The target is the sulfur carrier protein ThiS from Pedobacter.

Target sequence: MEITVNHQNYHLTAGCSVAEMLSSVLQAEPRNIAVAVNQSIVAKSNWHMHLLMPGDQVILIKATQGG

Starting binder sequence: MEKEKEEKELKEEIKQKLINILIKQMDELDDDSDPKIKKAAQRLFKLLVQFQNNPGVLNADFIEEIAGPTIILVGKDSEEAKELFKLMERFERL

Predicted structure:
Amino acid sequence: MEITVNHQNYHLTAGCSVAEMLSSVLQAEPRNIAVAVNQSIVAKSNWHMHLLMPGDQVILIKATQGG
Amino acid sequence: MEKEKEEKELKEEIKQKLINILIKQMDELDDDSDPKIKKAAQRLFKLLVQFQNNPGVLNADFIEEIAGPTIILVGKDSEEAKELFKLMERFERL
Repeated sequence: MEITVNHQNYHLTAGCSVAEMLSSVLQAEPRNIAVAVNQSIVAKSNWHMHLLMPGDQVILIKATQGG
Repeated sequence: MEKEKEEKELKEEIKQKLINILIKQMDELDDDSDPKIKKAAQRLFKLLVQFQNNPGVLNADFIEEIAGPTIILVGKDSEEAKELFKLMERFERL
């Protein structure tokens, strides 16, 4: 399954959740981050239940550390 | 030259305050949250994407567009709102 995250292509397991996508893309615990899929926000409470579809466009906003 | 440095620093500080507000509020959302709160978070997210893509969008009109969602999310009298609006006032006076 191919999706974009901040306009970069990622190949993920089909049926991957937002939570699983964040673990794969960030390779770290997802902290201080806001998520939208196809221009619609996805609250943290829904990350585990929101399944991504082929061609989904994900935008992440991260807080900058220290500065 | 000094004014340009202060402008750049204020833009970054405003952006960081807004991002922190957005993230905190989105961490508290669920399916039962007030639709008005969900809409405000959605609007703020979209404005922040525009701001990140083009820091030059920060002007009086953009500040007004940010103020509404911010007040809905954190309240006019919150510490977060007060700190943000002080920064915005400083920016507008440059």

All structures and binding outcomes here are computational estimates, and none has been measured.

## Variant 1

Q: The binder takes L to R at position 22, L to F at 29, Q to M at 42 and F to E at 45. Its L22 (first helix) contacts target A34, and L29 (loop) target A43 and S45. In the second helix, Q42 hydrogen-bonds to the target's Q39 and I41 backbone, and F45 covers target A34, V35, A36, I41, I59 and I61. Is the target held more firmly?

A: No, far less firmly, by prediction. No reliable pose emerges. Putting charges against a nonpolar surface is a likely cause.

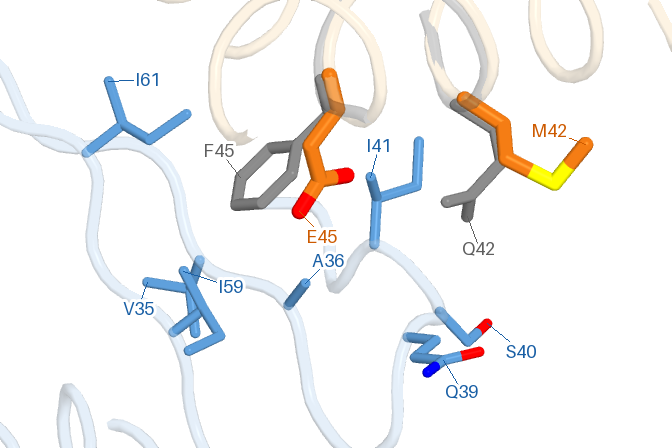
F to E at 45 and Q to M at 42, overlaid on the earlier pose near target I41 and I61, with old side chains gray, new ones orange and target residues blue. Dashes in these pictures mark polar contacts in a single prediction; the text goes by what most predictions agree on, which may be fewer bonds.

## Variant 2

Q: The substitutions are Q to Y at position 16, D to N at 27, D to E at 31 and F to L at 45. Q16 (first helix) and D31 (loop) hydrogen-bond to target T64 and N46 respectively, D27 grazes target K44, and F45 covers the nonpolar patch. Is this an improvement?

A: No, a large predicted regression. N27 bonds to the target's I33 backbone, but both earlier hydrogen bonds disappear, and L45 reaches only target A36, I41 and I61. Leucine probably cannot cover what the ring does.

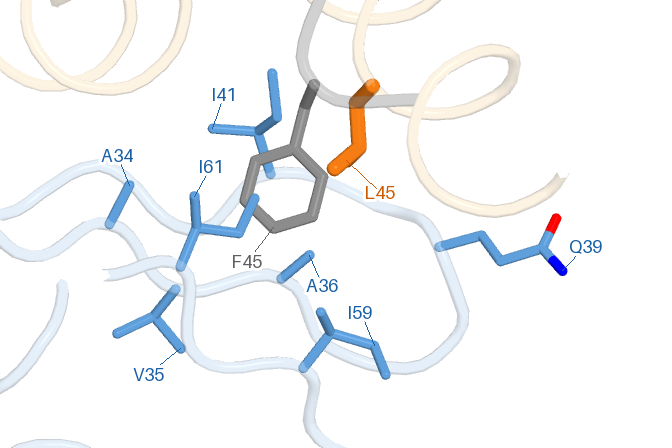
F to L at 45, near target A36, I41 and I61.

## Variant 3

Q: Here the binder has D to E at position 27, L to N at 29, D to E at 30 and L to Q at 48. L29 rests on target A43, while D27, D30 and second-helix L48 brush target K44, S45 and I61 respectively. Stronger or weaker?

A: Much weaker in the model, with no dependable pose. Making both leucines polar may remove useful nonpolar cover.

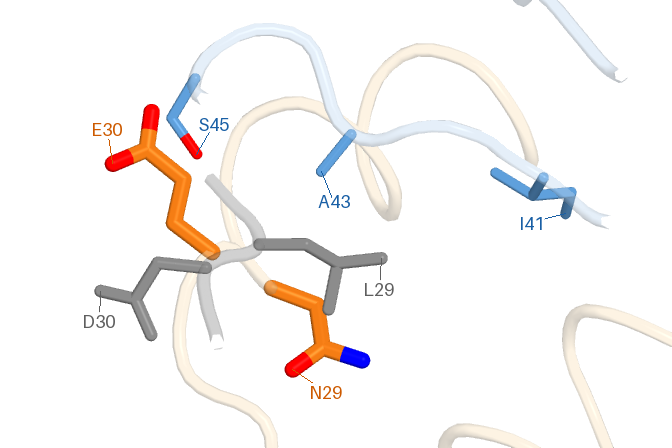
L to N at 29 and D to E at 30, near target A43 and S45.

## Variant 4

Q: Consider Q to V at position 16, N to R at 20, L to N at 22 and L to R at 48. The old residues meet target T64, A63, A34 and I61 respectively, N20 and L48 only lightly. What happens to affinity?

A: Predicted affinity falls sharply, and the binder cannot be placed with confidence. Valine lacks glutamine's hydrogen-bonding group, and asparagine and arginine probably suit the nonpolar neighbors poorly.

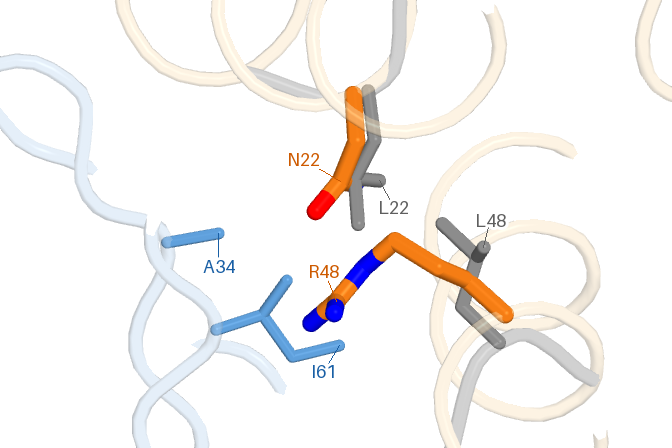
L to N at 22 and L to R at 48, overlaid on the earlier pose near target A34 and I61.

## Variant 5

Q: This variant has I to L at position 23, K to R at 38 and Q to E at 42. First-helix I23 sits against target N32, I33, A34 and A63. K38 grazes target I41, and Q42 bonds to the target's backbone. If only gains in binding merit the budget, does it qualify?

A: It doesn't; computed binding drops steeply. R38 bonds to the target's I41 backbone, but L23 loses target A63 and E42 makes no hydrogen bonds. Glutamate, unlike glutamine, cannot donate one to a backbone carbonyl, which may matter here.

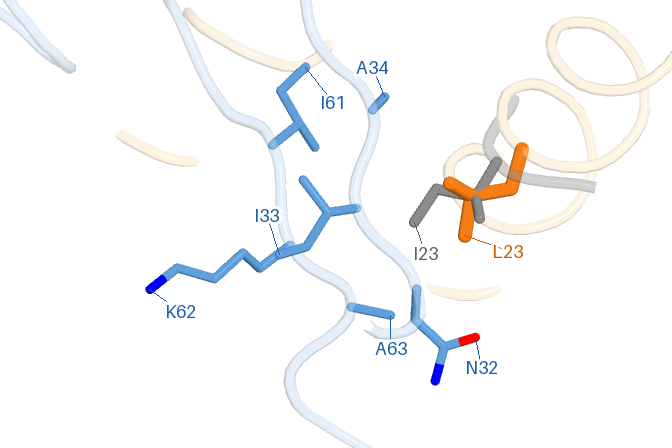
I to L at 23, near target N32, I33, A34 and A63.

## Variant 6

Q: The binder takes M to K at position 26, K to Q at 38 and A to L at 41. First-helix M26 lies against target A34 and I41, which the other two residues only skim at I41. Any binding penalty?

A: Yes, a heavy predicted penalty, with no trustworthy pose. Lysine may bury a charge where methionine fits, and leucine may crowd the interface.

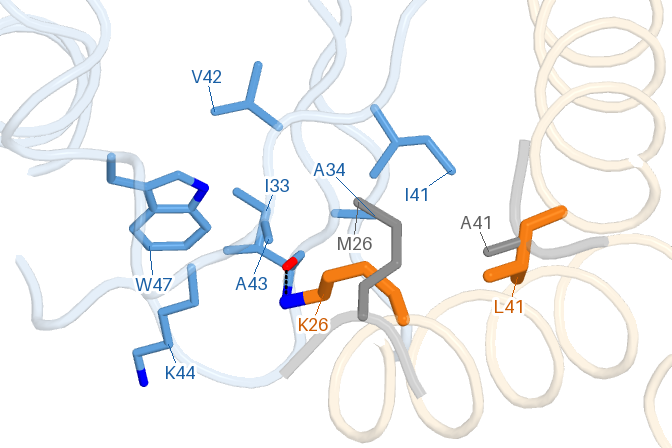
M to K at 26 and A to L at 41, near target A34 and I41.

## Variant 7

Q: Take L to N at position 22, K to E at 38, Q to M at 42 and F to Y at 45. L22 touches target A34, and the others all meet target I41, F45 as part of its broad patch. Does the grip tighten?

A: No, it is predicted to loosen greatly, and no pose is secure. Tyrosine's hydroxyl may be unwelcome on the patch, but the accompanying substitutions could equally be responsible.

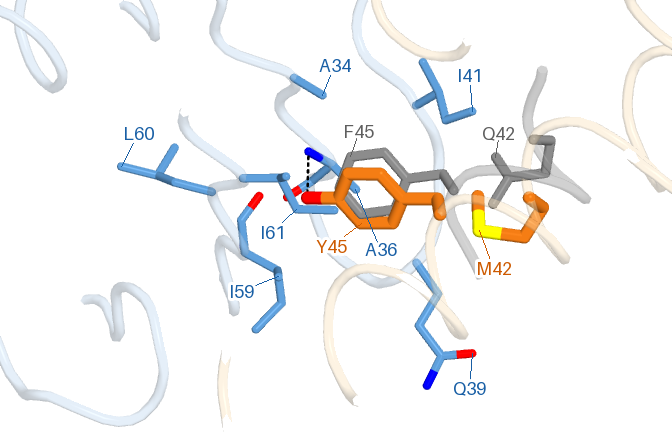
F to Y at 45 and Q to M at 42, near target A36, Q39 and I41.

## Variant 8

Q: The substitutions are I to Q at position 19, L to V at 22 and V to Q at 49. First-helix I19 contacts target I61 and A63, L22 target A34, and second-helix V49 target I61. Does binding improve?

A: No, the model shows a regression. Q19 hydrogen-bonds to target K62 and T64, while binder Q16 loses its bond to T64. V22 hardly reaches target A34, and Q49 shifts to target I59. The new bonds apparently do not repay the lost nonpolar packing.

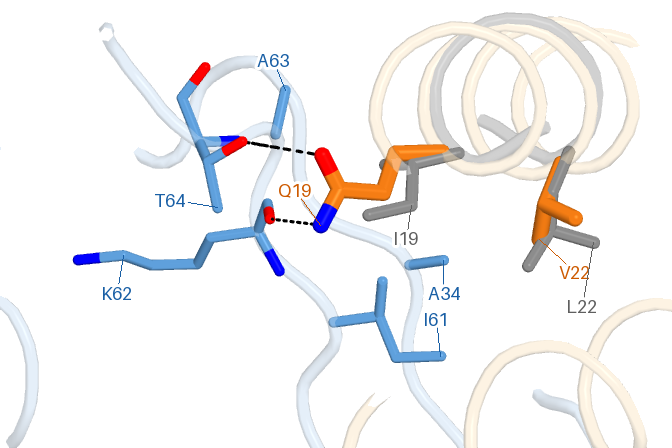
I to Q at 19 and L to V at 22, near target A34, K62 and T64.

## Variant 9

Q: Here the binder has I to A at position 19, N to I at 20 and V to A at 49. I19 and V49 both press on target I61, and I19 and N20 meet target A63, the latter lightly. Is it stronger or weaker than the best design so far?

A: Stronger, as predicted, and all three substitutions carry forward. A19 keeps target A63, while I20 and A49 touch the target only lightly. Binder I23 now reaches target K62, L48 packs against target I61, and Q52 bonds to the target's L60 backbone. Smaller side chains may let the helices settle closer.

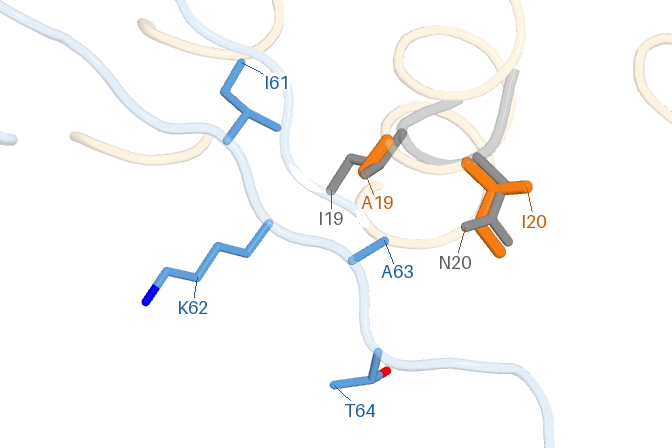
I to A at 19 and N to I at 20, near target I61 and A63.

## Variant 10

Q: Consider I to V at position 20, I to R at 23 and D to E at 30. I20 and D30 brush target A63 and S45 respectively, while I23 nestles among target N32, I33, A34, K62 and A63. What does this do to affinity?

A: It lowers predicted affinity greatly, leaving no convincing pose. Arginine is probably too long and too charged for isoleucine's niche.

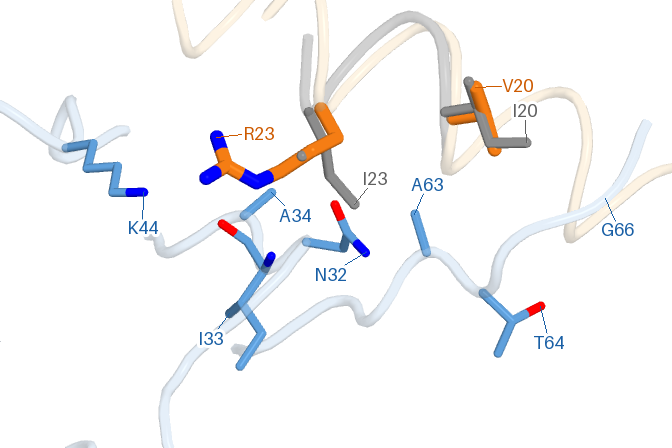
I to R at 23 and I to V at 20, near target I33, A34 and A63.

## Variant 11

Q: This variant has L to M at position 29, K to I at 38 and A to V at 49. L29 bonds through its backbone to target S45, K38 grazes target I41, and A49 grazes target I59 and I61. Does it earn a budget reserved for better binders?

A: It doesn't; modelled binding is about flat, and nothing carries forward. M29 adds target A43, V49 regains target I61, and binder M26 forms a backbone bond with target K44. Losing the I23 contact with target K62 and the Q52 bond may cancel these gains.

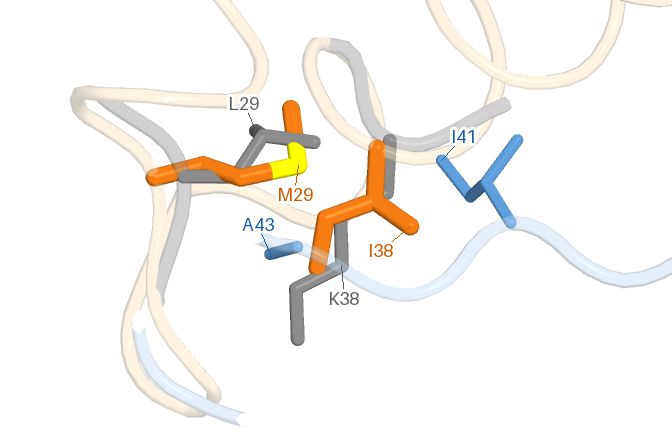
L to M at 29 and K to I at 38, near target I41 and A43.

## Variant 12

Q: The second helix takes L to E at position 48, A to G at 49 and Q to K at 52. L48 leans on target I61, A49 lies just beside it, and Q52 bonds to the target's L60 backbone. Is there a penalty?

A: Yes, a large one in the prediction, with no reliable pose. A charge beside target I61 and a helix-loosening glycine are both plausible causes.

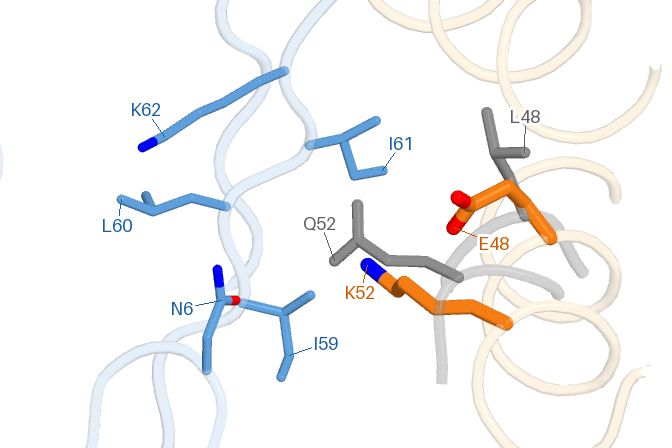
Q to K at 52 and L to E at 48, near target L60 and I61.

## Variant 13

Q: Take A to L at position 19, L to W at 29 and Q to M at 42. A19 touches target A63, L29 bonds to target S45, and Q42 bonds to the target's Q39 and I41 backbone. Is the target bound more firmly?

A: No, the model binds it far less firmly. L19 spreads over target I61, K62 and A63, and W29 over target I41 and A43. However, M42 makes no hydrogen bonds, binder Q16 loses its bond to target T64, and I23 loses target A34. The added bulk may displace the first helix.

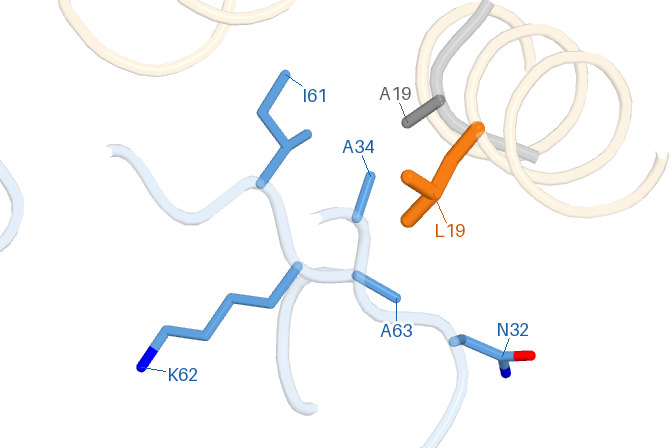
A to L at 19, near target I61, K62 and A63.

## Variant 14

Q: The substitutions are E to S at position 2, K to F at 15, Q to N at 42 and G to D at 68. Only Q42 has steady contacts, with target Q39 and I41. The others sit in the opening loop, first helix and third helix. Is this an improvement?

A: Yes, a predicted improvement, and all four carry forward. N42 keeps the bond to the target's I41 backbone, F15 brushes target I61 and K62, and binder K46 gains target Q39. S2 and D68 make no steady contact, and binder I23 and L48 lose some packing. The shorter amide may fit well, but the contacts do not clearly explain the gain.

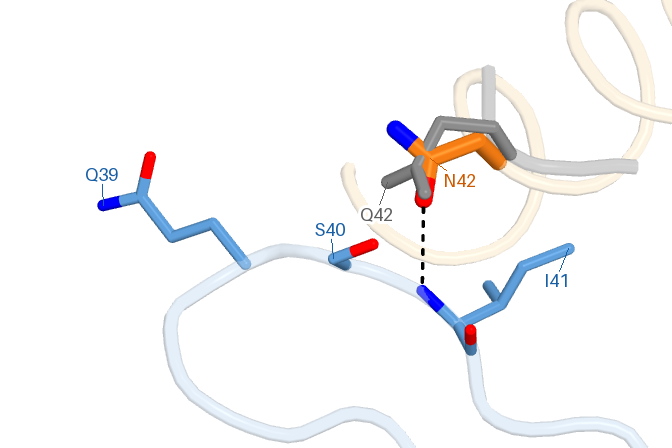
Q to N at 42, near target Q39, S40 and I41.

## Variant 15

Q: Here the binder has L to I at position 22, D to T at 31, F to I at 45 and Q to M at 52. L22 touches target A34, F45 spans the nonpolar patch, and D31 and Q52 bond to target N46 and L60 respectively. Stronger or weaker?

A: Far weaker, by computation. Both hydrogen bonds vanish, I22 moves to target I41, and I45 reaches only target A36 and I61. Staying nonpolar at 45 seems insufficient without the ring's breadth.

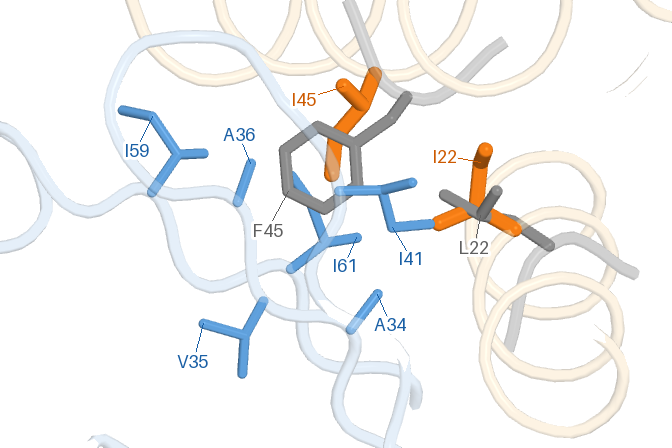
F to I at 45 and L to I at 22, near target A34, A36 and I61.

## Variant 16

Q: Consider Q to N at position 16, L to M at 29 and K to Q at 82. Q16 touches target A63 and bonds to the backbone and side chain of target T64. L29 bonds to target S45, and fourth-helix K82 has no steady contact. How does affinity respond?

A: Predicted affinity is essentially unchanged, so the best design so far stays. N16 keeps the backbone bond to target T64, and M29 keeps its bond while adding target I41 and A43. Both seem to preserve the chemistry needed.

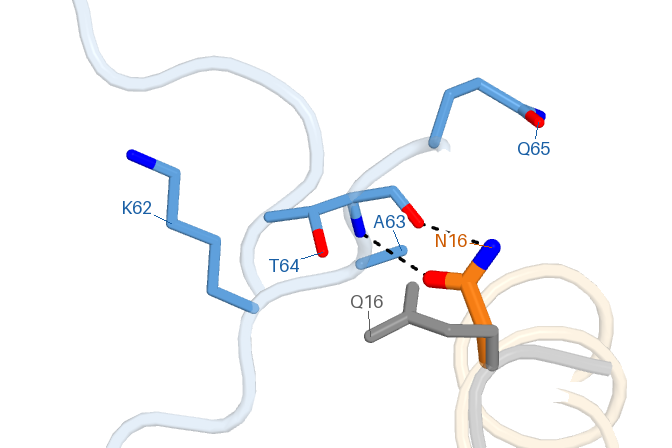
Q to N at 16, near target A63 and T64.

## Variant 17

Q: This variant has I to S at position 20, I to V at 23, D to N at 30 and F to A at 45. I20 grazes target A63 and Q65, D30 grazes target S45, and I23 and F45 flank target A34. Does it qualify if only gains are funded?

A: It doesn't; expected binding falls a long way. V23 loses target A63, and A45 retains only target I41. Shrinking both central side chains probably leaves the interface underfilled.

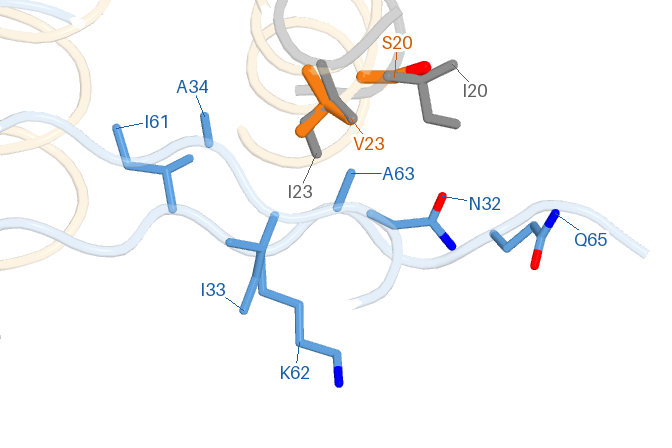
I to V at 23 and I to S at 20, near target A34 and A63.

## Variant 18

Q: The binder takes I to K at position 23, D to E at 30, A to Q at 41 and L to Y at 48. I23 contacts target N32, I33, A34 and A63, and the others lightly touch target S45, I41 and I61 respectively. Any cost to binding?

A: Yes, a large predicted cost. K23 keeps the same neighbors, and Q41 and Y48 pack more closely, but binder Q16 and L29 lose their hydrogen bonds and L22 leaves target A34. Extra bulk and a partly buried charge may shift the binder.

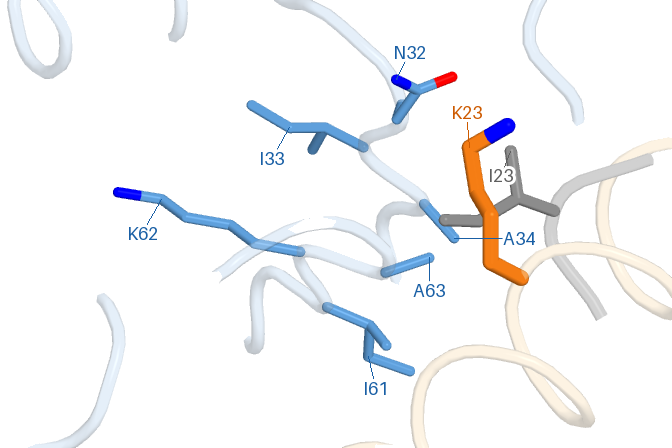
I to K at 23, near target N32, I33, A34 and A63.

## What the predictions favor

The best design overall is variant 14, which includes the substitutions of variant 9. It has a confidently modelled interface and is predicted to bind better than the starting design.

Final binder sequence: MSKEKEEKELKEEIFQKLAIILIKQMDELDDDSDPKIKKAANRLFKLLAQFQNNPGVLNADFIEEIADPTIILVGKDSEEAKELFKLMERFERL

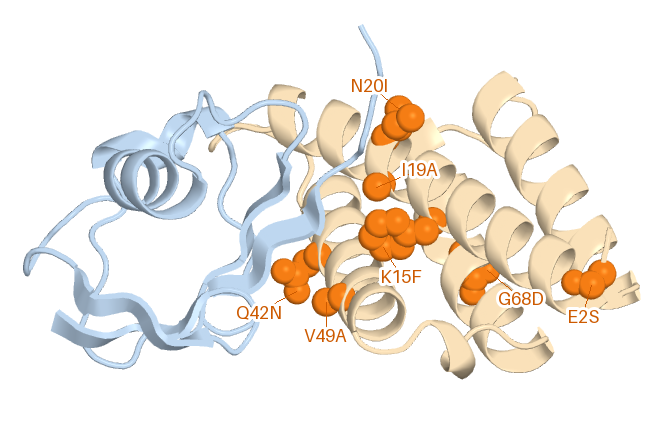
The final complex, with the target pale blue, the binder pale orange and side chains that differ from the start as orange spheres.

Substitutions always came in groups, so each positional preference is an inference. The predictions favor a nonpolar core on the binder: phenylalanine at 45 across the target patch around A36, I41 and I61, isoleucine at 23 between target I33 and A63, and leucine at 22 and methionine at 26 against target A34. Every variant altering one of these fares worse.

Around that core, they favor an amide at 42 for the target's I41 backbone, an amide at 16 for target T64, aspartate at 31 for target N46, and glutamine at 52 for the target's L60 backbone. Alanine suits 19 and 49, although valine is tolerated at 49. Leucine or methionine suits 29, and leucine suits 48.

The predictions disfavor charged or polar groups in the core, smaller replacements for the ring at 45, and added bulk that gains contacts while disturbing the surrounding hydrogen bonds.